Researcher: The target is RuvC, the bacterial enzyme that cuts Holliday junctions in DNA. How does the starting 63-residue minibinder sit on it?

Target sequence: MADIFLGIDPGSRTTGYAVLTKENGKLVAMRCDTINMAHMDDHADRLQHIFDKVSKIIASFHPTSCAVETPVYGVDPLAMLKLGRAQAAAMLAITNNSIPVTEYYPKQVKKSITGNGNASKEQVAFMLRKMVKLPEEKLSKDATDALAVAWCHLMKQNSIQNRIPKSNKKTHQNNSTSSWESFAANNPDRISE

Starting binder: SYVEEELEEVIEELKELAPSPDEITRTRLYSMVLNVQYYLENGEIEKAREALEKLIKAVEEAQ

Computed backbone of the complex, before any changes:
Amino acid sequence: MADIFLGIDPGSRTTGYAVLTKENGKLVAMRCDTINMAHMDDHADRLQHIFDKVSKIIASFHPTSCAVETPVYGVDPLAMLKLGRAQAAAMLAITNNSIPVTEYYPKQVKKSITGNGNASKEQVAFMLRKMVKLPEEKLSKDATDALAVAWCHLMKQNSIQNRIPKSNKKTHQNNSTSSWESFAANNPDRISE
Amino acid sequence: SYVEEELEEVIEELKELAPSPDEITRTRLYSMVLNVQYYLENGEIEKAREALEKLIKAVEEAQ
């Protein structure tokens, strides 16, 4: 049974989400989209909408675990507060469905993708488009940010699950031939060209 | 450029790693290749060289 990861990029006007899985050694985004609340005047209605939409996403995709990005302090305390409330609405939908949720700071997400916690969002988007099979050619910025969160979470979970003594890895990972085929398919020709 | 040529050599080295690294390590190495390419495409040669040095070190550690 393949693990399915839901990543959430909380926003009080637009919240991004991405559903990420691994199929045949390749990373596949089953959905990358947004929850749009910009047309709603009432903040509480926006929070309810986030909760309802995330609950429906969970019912549709059955994620095995979820990741949300945690906002960092900025210059606008009211914007920070609304962002934290949006995050909480998403997290409550997840926990209401008894699904594990992990928070990541933006630097953690960027570092997991690029090795640099201060990387630009443009660099992150460039890399994700090369590393993940996307459901559409174009993604909004919020959907791309959510995919980054899901990717970070997937990499962290696999790192924990793959903690094996070096000698054992050497003798038992002959399945790596299919994984190298996936690596080769995604990398060398694009790199050379 | 010098960075592009050396990157191509490192990519060939990656294809020949034995034993093959685990999935996480392979994904990490691929992301490091993409970093070098990103900086090259944007004309950021000093950053490309720095990213390439990190990649070379990571490939050596994977051997």

Modeller: Every structure and change in binding here is computed, not measured. The binder lies mainly on its second helix. Its Thr27, Tyr30, Ser31 and Leu34 cover a largely nonpolar patch that includes target Met127, Met131, Trp151 and Met155. Further along, binder Asn35 and Tyr39 hydrogen-bond to target Gln123, while binder Tyr38 and Glu41 rest against target Phe126.

Researcher: Suppose p.Ser31Phe is introduced into the binder. What happens to its binding?

Modeller: It is predicted to weaken greatly. The small serine sits against target Met131, whereas the phenylalanine mutant has no reliable placement. A rigid, bulky ring may not fit there.

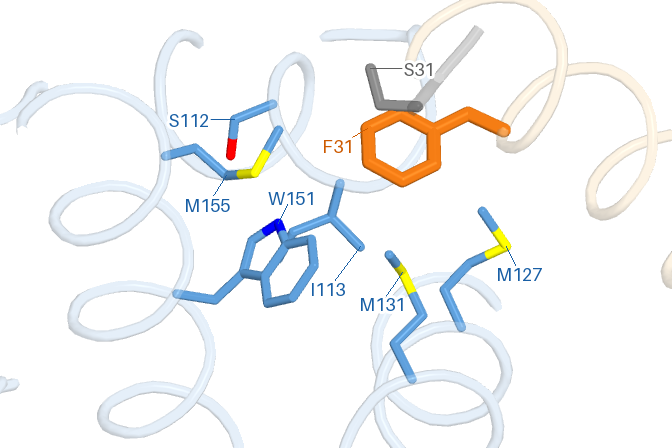
The p.Ser31Phe site near target Met127, Met131 and Trp151, with the old side chain gray, the new one orange and target residues blue. Throughout, dashed lines are the polar contacts of just the one model drawn; the text follows the consensus of the predictions, so the two can differ.

Researcher: Rate p.Tyr38His as a modification.

Modeller: Very harmful, by prediction. Tyrosine lies against target Gln123 and Phe126, and with histidine the binding arrangement becomes uncertain. The smaller, more polar ring probably covers that surface poorly.

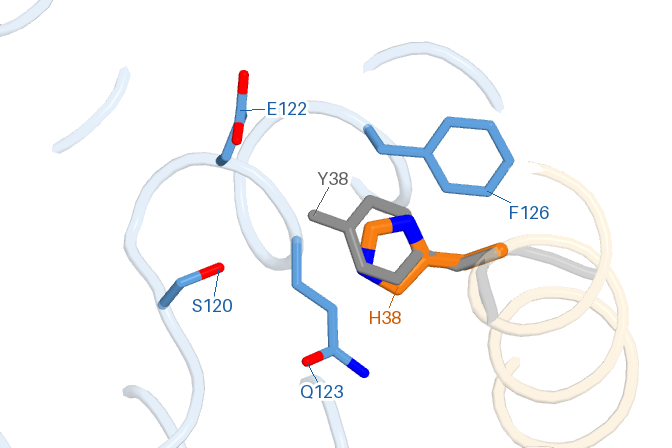
The p.Tyr38His mutant laid onto the earlier pose, beside target Gln123 and Phe126.

Researcher: How is binding affected by p.Tyr30Lys?

Modeller: Hardly at all, in the predictions. Tyrosine touches target Lys130, Met131 and Phe183, hydrogen-bonding to the Lys130 backbone and Asn187. Lysine keeps only Met131, and the binder shifts, taking its Ile11 off target Ile191. The contacts don't explain why those losses cost so little.

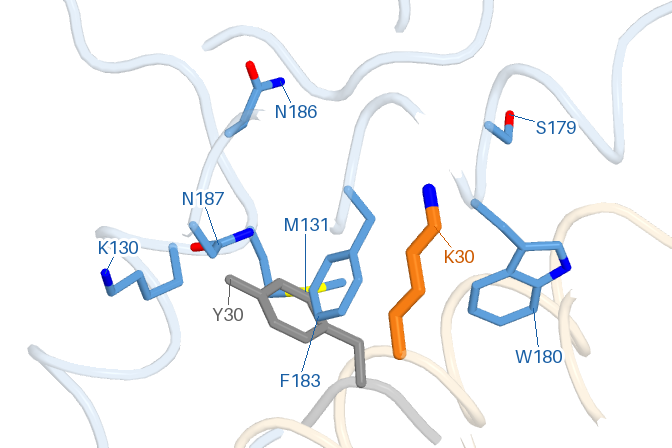
The p.Tyr30Lys site with target Lys130, Met131, Phe183 and Asn187.

Researcher: Any binding penalty from p.Thr27Met?

Modeller: None predicted, and no bonus either. In a shifted pose, methionine keeps threonine's contact with target Met155 but trades target Trp151 for target Leu27. That looks like an even exchange of nonpolar contacts, and the starting design remains the incumbent.

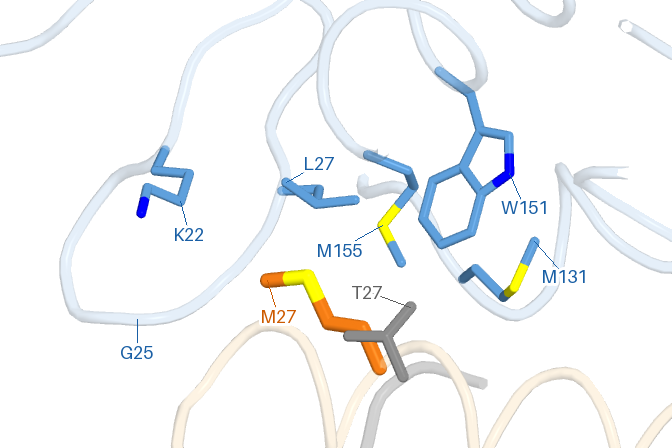
The p.Thr27Met site with target Leu27, Trp151 and Met155.

Researcher: Would p.Tyr38Phe make the binder better?

Modeller: Probably, yes: predicted binding improves, and this mutant becomes the incumbent. The ring keeps target Gln123 and Phe126 and adds Glu122. Removing the hydroxyl may let it settle more snugly, although the pose moves and binder Ile24, Asn35 and Tyr39 each give up some packing.

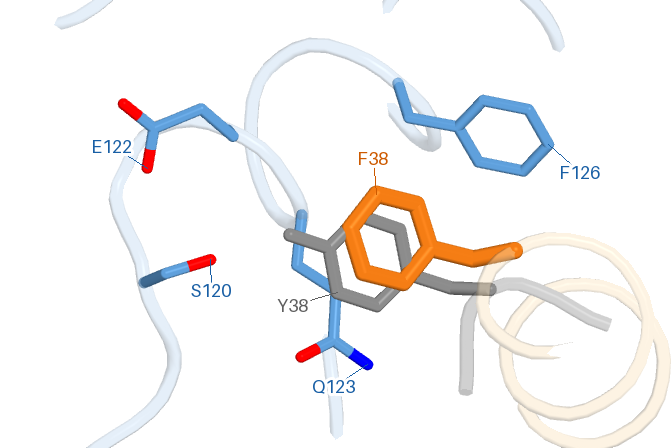
The p.Tyr38Phe site with target Glu122, Gln123 and Phe126.

Researcher: Suppose p.Leu34Trp is added to that incumbent. What happens?

Modeller: Binding is expected to weaken sharply. Tryptophan touches target Met127, Lys130 and Met131, as leucine does, but the binder moves. Despite gains along its second helix, its Leu14 and Pro21 leave target Trp180, and its Lys15 leaves target Ala184. The large ring may lever the binder out of position.

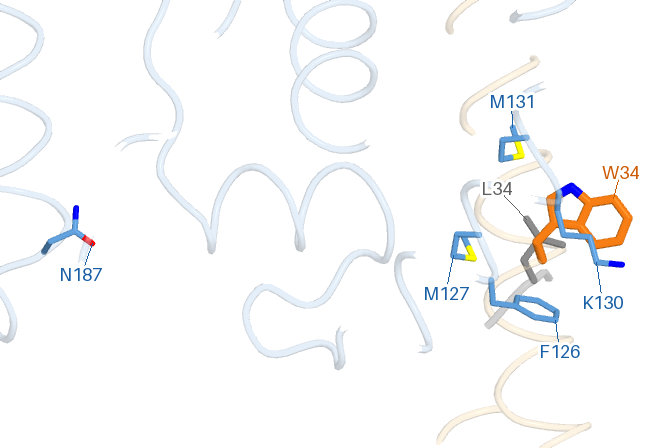
The p.Leu34Trp site with target Met127, Lys130 and Met131.

Researcher: How would you rate p.Glu16Pro?

Modeller: Harmful, as modelled. Neither residue makes a lasting target contact from this spot in the first helix. Proline lacks the backbone hydrogen that a helix needs for bonding, so distortion could explain why the pose shifts and binder Tyr30 stops packing against target Asn187.

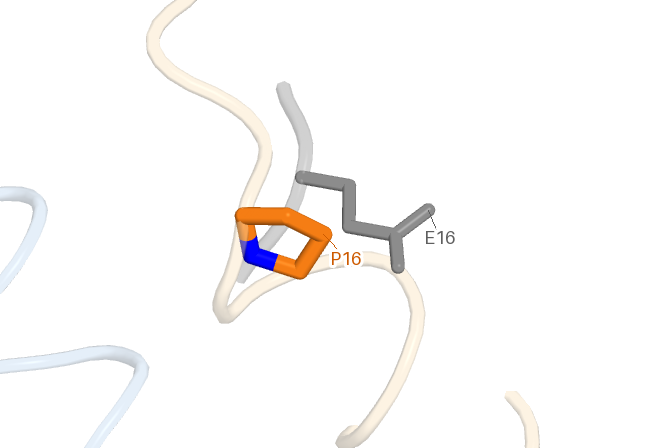
The p.Glu16Pro site, with the old binder laid onto the new pose and no target residue close enough to draw.

Researcher: What does p.Glu41Trp do to binding?

Modeller: The predicted effect is negative. Glutamate leans on target Phe126, while tryptophan finds no stable partner, even though binder Tyr30 and Gln37 gain contacts with target Ile191. An aromatic neighbour on the target is apparently no guarantee that a new ring can stack on it.

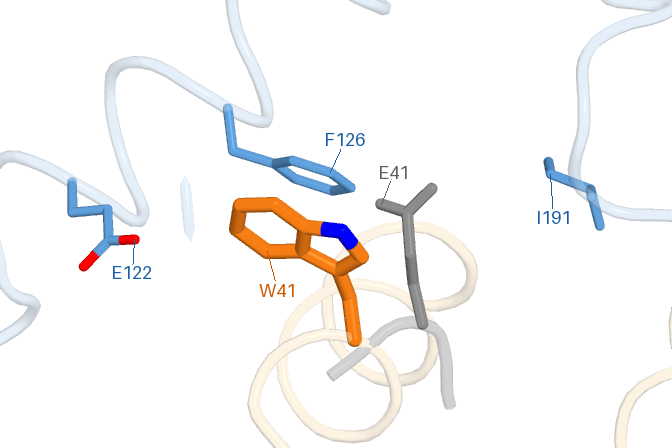
The p.Glu41Trp site with target Glu122, Phe126 and Ile191.

Researcher: Any penalty from p.Ser20Tyr together with p.Tyr30His?

Modeller: Yes, a predicted penalty. Binder Ser20, ending the first helix, touches and hydrogen-bonds to target Trp180; tyrosine does neither. At position 30, histidine keeps target Met131 but loses Phe183, Asn187 and the bond to the Lys130 backbone. The pose also shifts, and neither mutation can be blamed alone.

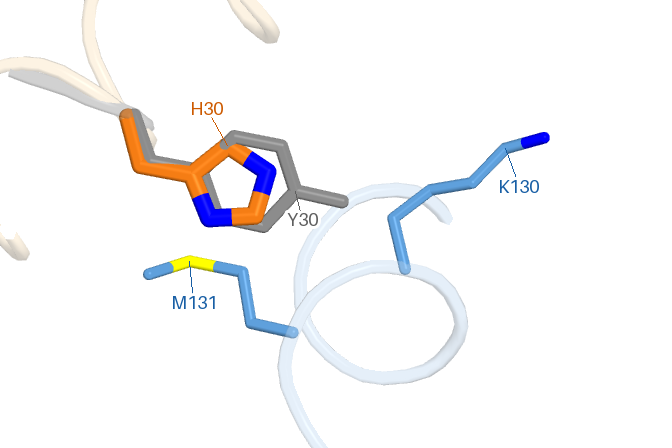
The p.Tyr30His site near target Lys130 and Met131, with the old binder laid onto the new pose.

Researcher: Would p.Asp22Ser with p.Glu23Ala make the binder better?

Modeller: Probably not; its modelled binding looks worse. Binder Asp22, in the loop, only grazes target Lys166, while binder Glu23 forms a salt bridge with target Lys22. Neither replacement holds a contact. Removing negative charge near these lysines plausibly hurts, though the mutations' effects can't be separated.

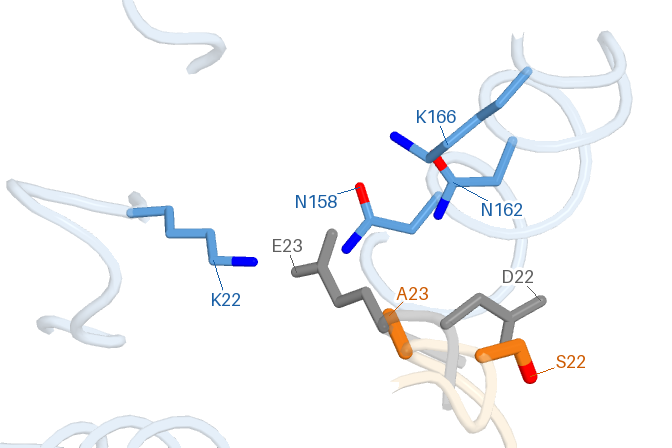
The p.Asp22Ser and p.Glu23Ala sites with target Lys22 and Lys166.

Researcher: Suppose the binder carries p.Phe38Leu. What then?

Modeller: Predicted binding falls steeply. Phenylalanine spans target Glu122, Gln123 and Phe126, but the leucine mutant finds no convincing pose. Taken with the histidine result, this suggests the site needs a ring that is both broad and largely nonpolar.

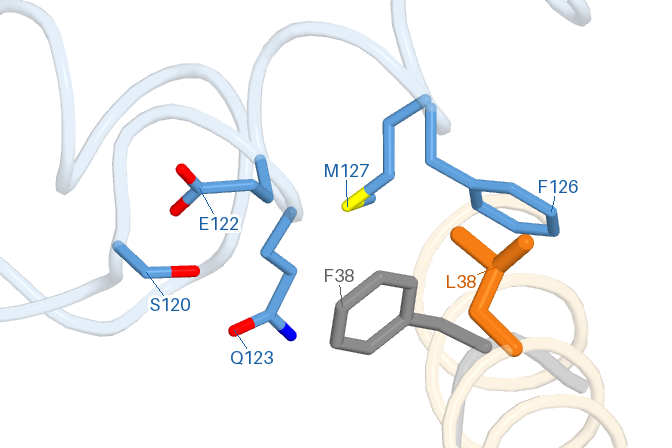
The p.Phe38Leu mutant laid onto the earlier pose, beside target Glu122, Gln123 and Phe126.

Researcher: Rate p.Asn35Ile.

Modeller: Strongly harmful, the predictions say. Asparagine hydrogen-bonds to target Gln123 and the Thr114 backbone while touching Met127. Isoleucine rests against Thr114 and Met127, but its side chain cannot make those bonds. The binder shifts, and its Tyr39 also loses its bond to target Gln123. Nonpolar packing seems a poor substitute for this polar network.

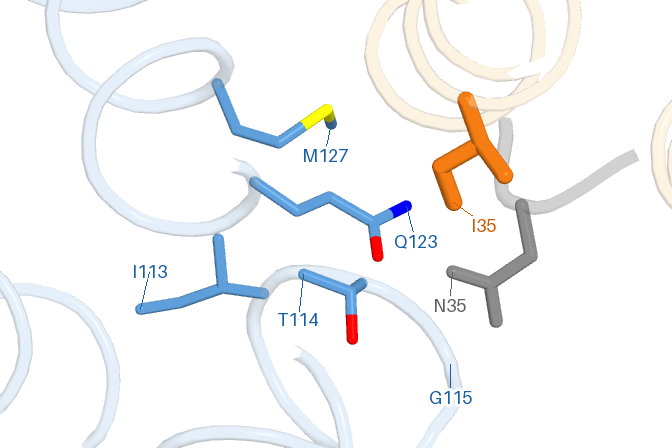
The p.Asn35Ile site with target Thr114, Gln123 and Met127.

Researcher: How is binding affected by p.Pro21Lys plus p.Ile24Met?

Modeller: Positively, by prediction, so both pass into the new incumbent. Locally, contacts shrink: lysine in the loop gives up proline's hold on target Trp180, and methionine keeps isoleucine's contact with target Ser159 but not Asn162. As the pose shifts, however, binder Glu8 forms a salt bridge with target Arg190 and binder Ile11 meets target Phe183. These gains may outweigh some lost packing and binder Glu12's approach to the similarly charged target Asp189. Neither mutation earns separate credit.

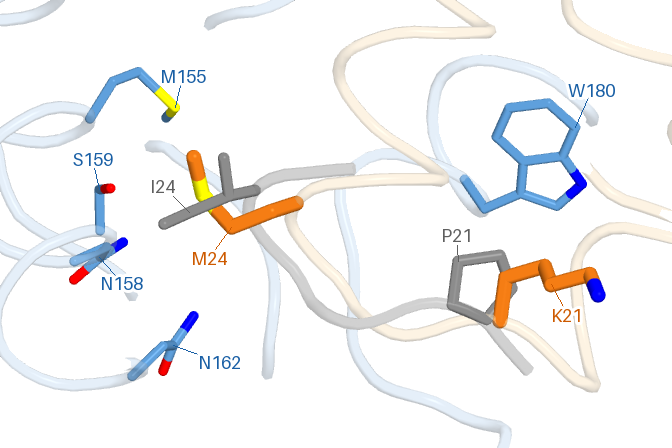
The p.Pro21Lys and p.Ile24Met sites with target Ser159, Asn162 and Trp180.

Researcher: Any binding penalty from p.Leu34Glu?

Modeller: Yes, a large one is predicted. Leucine nestles among target Phe126, Met127, Lys130 and Met131, whereas the glutamate mutant cannot be placed with confidence. Burying a charge in that greasy patch is probably too costly, even beside a lysine.

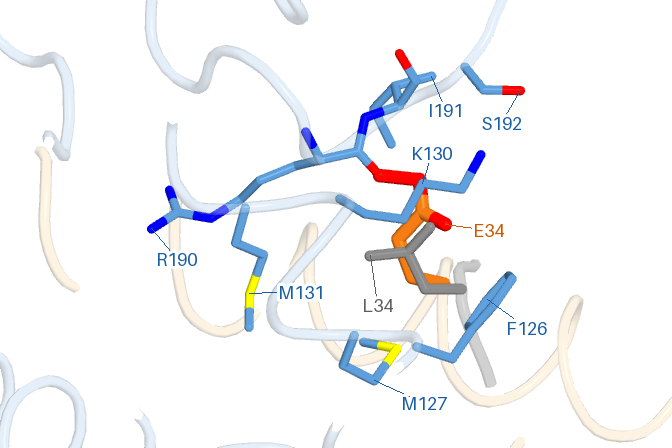
The p.Leu34Glu site with target Phe126, Met127, Lys130 and Met131.

Researcher: Would p.Lys15Asn improve the binder?

Modeller: Probably not; computed binding looks worse. From the first helix, lysine lies against target Phe183, bonds to the Asn187 backbone and pairs with Asp189. Asparagine, shorter and uncharged, merely brushes target Trp180, and the shifted binder loses the bridge from its Glu8 to target Arg190. Reach and charge may both matter.

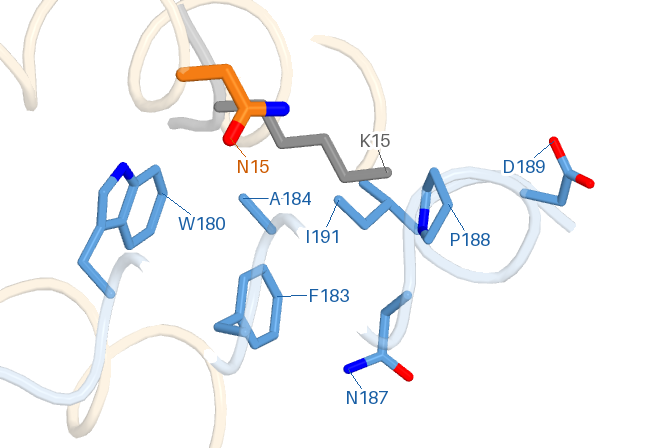
The p.Lys15Asn site with target Trp180, Phe183, Asn187 and Asp189.

Researcher: Suppose p.Ala18Tyr is introduced. What happens to binding?

Modeller: Little change is expected, so the incumbent stays. Alanine, in the first helix, touches target Trp180, while tyrosine has no consistent partner. The pose moves, and binder Glu8 and Ile11 lose contacts too. Why this is tolerated is unclear from the contacts.

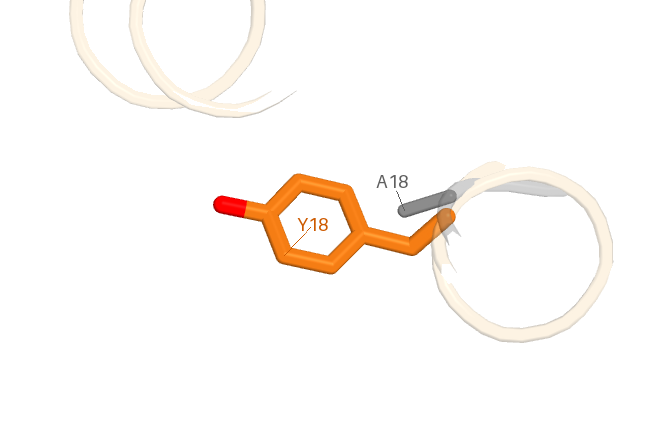
The p.Ala18Tyr site, with the old binder laid onto the new pose and no target residue near enough to show.

Researcher: How do you rate p.Ser31Gln?

Modeller: Beneficial, by prediction, and it is kept. In the incumbent, serine only skims target Ile113, Met127 and Met131. Glutamine hydrogen-bonds to the backbone of target Ser112 and Ile113 and fits against Met127, Met131 and Trp151. Unlike phenylalanine, it is flexible and has a polar tip, which probably lets it fill the space while satisfying the backbone. Elsewhere, target Asp189 loses both its salt bridge with binder Lys15 and its unfavorable closeness to binder Glu12.

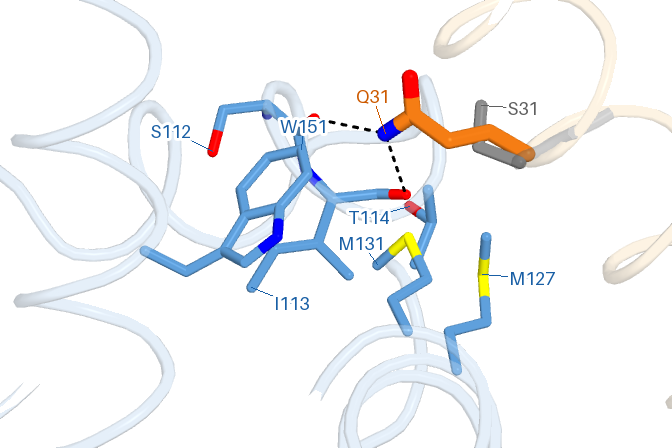
The p.Ser31Gln site with target Ser112, Ile113, Met127, Met131 and Trp151.

Researcher: Which design comes out best overall?

Modeller: The one carrying p.Pro21Lys, p.Ile24Met, p.Ser31Gln and p.Tyr38Phe. Its predicted binding is far better than the starting design's, and its interface is modelled with confidence.

Final binder: SYVEEELEEVIEELKELAPSKDEMTRTRLYQMVLNVQFYLENGEIEKAREALEKLIKAVEEAQ

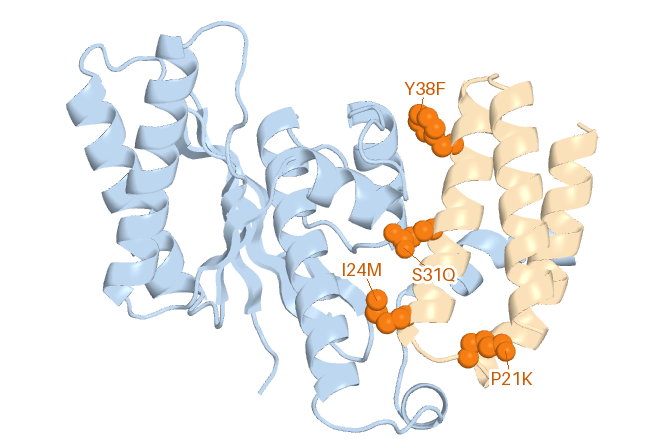
The whole final complex, with the target pale blue, the binder pale orange and side chains that differ from the start as orange spheres.

Researcher: So what does this target want from a binder?

Modeller: The predictions favor a helix that combines fitted nonpolar packing with hydrogen bonds to the target's backbone. Binder position 34 suits a medium-sized hydrophobic residue, leucine, against target Met127 and Met131. Position 38 suits a nonpolar aromatic ring beside target Phe126, with phenylalanine ahead of tyrosine. Positions 31 and 35 favor amides, glutamine and asparagine respectively, which reach the target backbone from Ser112 to Thr114.

Around that core, they favor a long lysine at binder position 15 against target Phe183, and glutamate over tryptophan at 41. Keeping the acidic binder residues at 22 and 23 looks useful, as does adding Lys21 with Met24, but each is supported only as a pair. Binder positions 18, 27 and 30 each tolerate a substitution without gain.

They argue against bulky rings at binder positions 31 and 34, negative charge at 34, a nonpolar replacement at 35, histidine or leucine at 38, and proline within the first helix.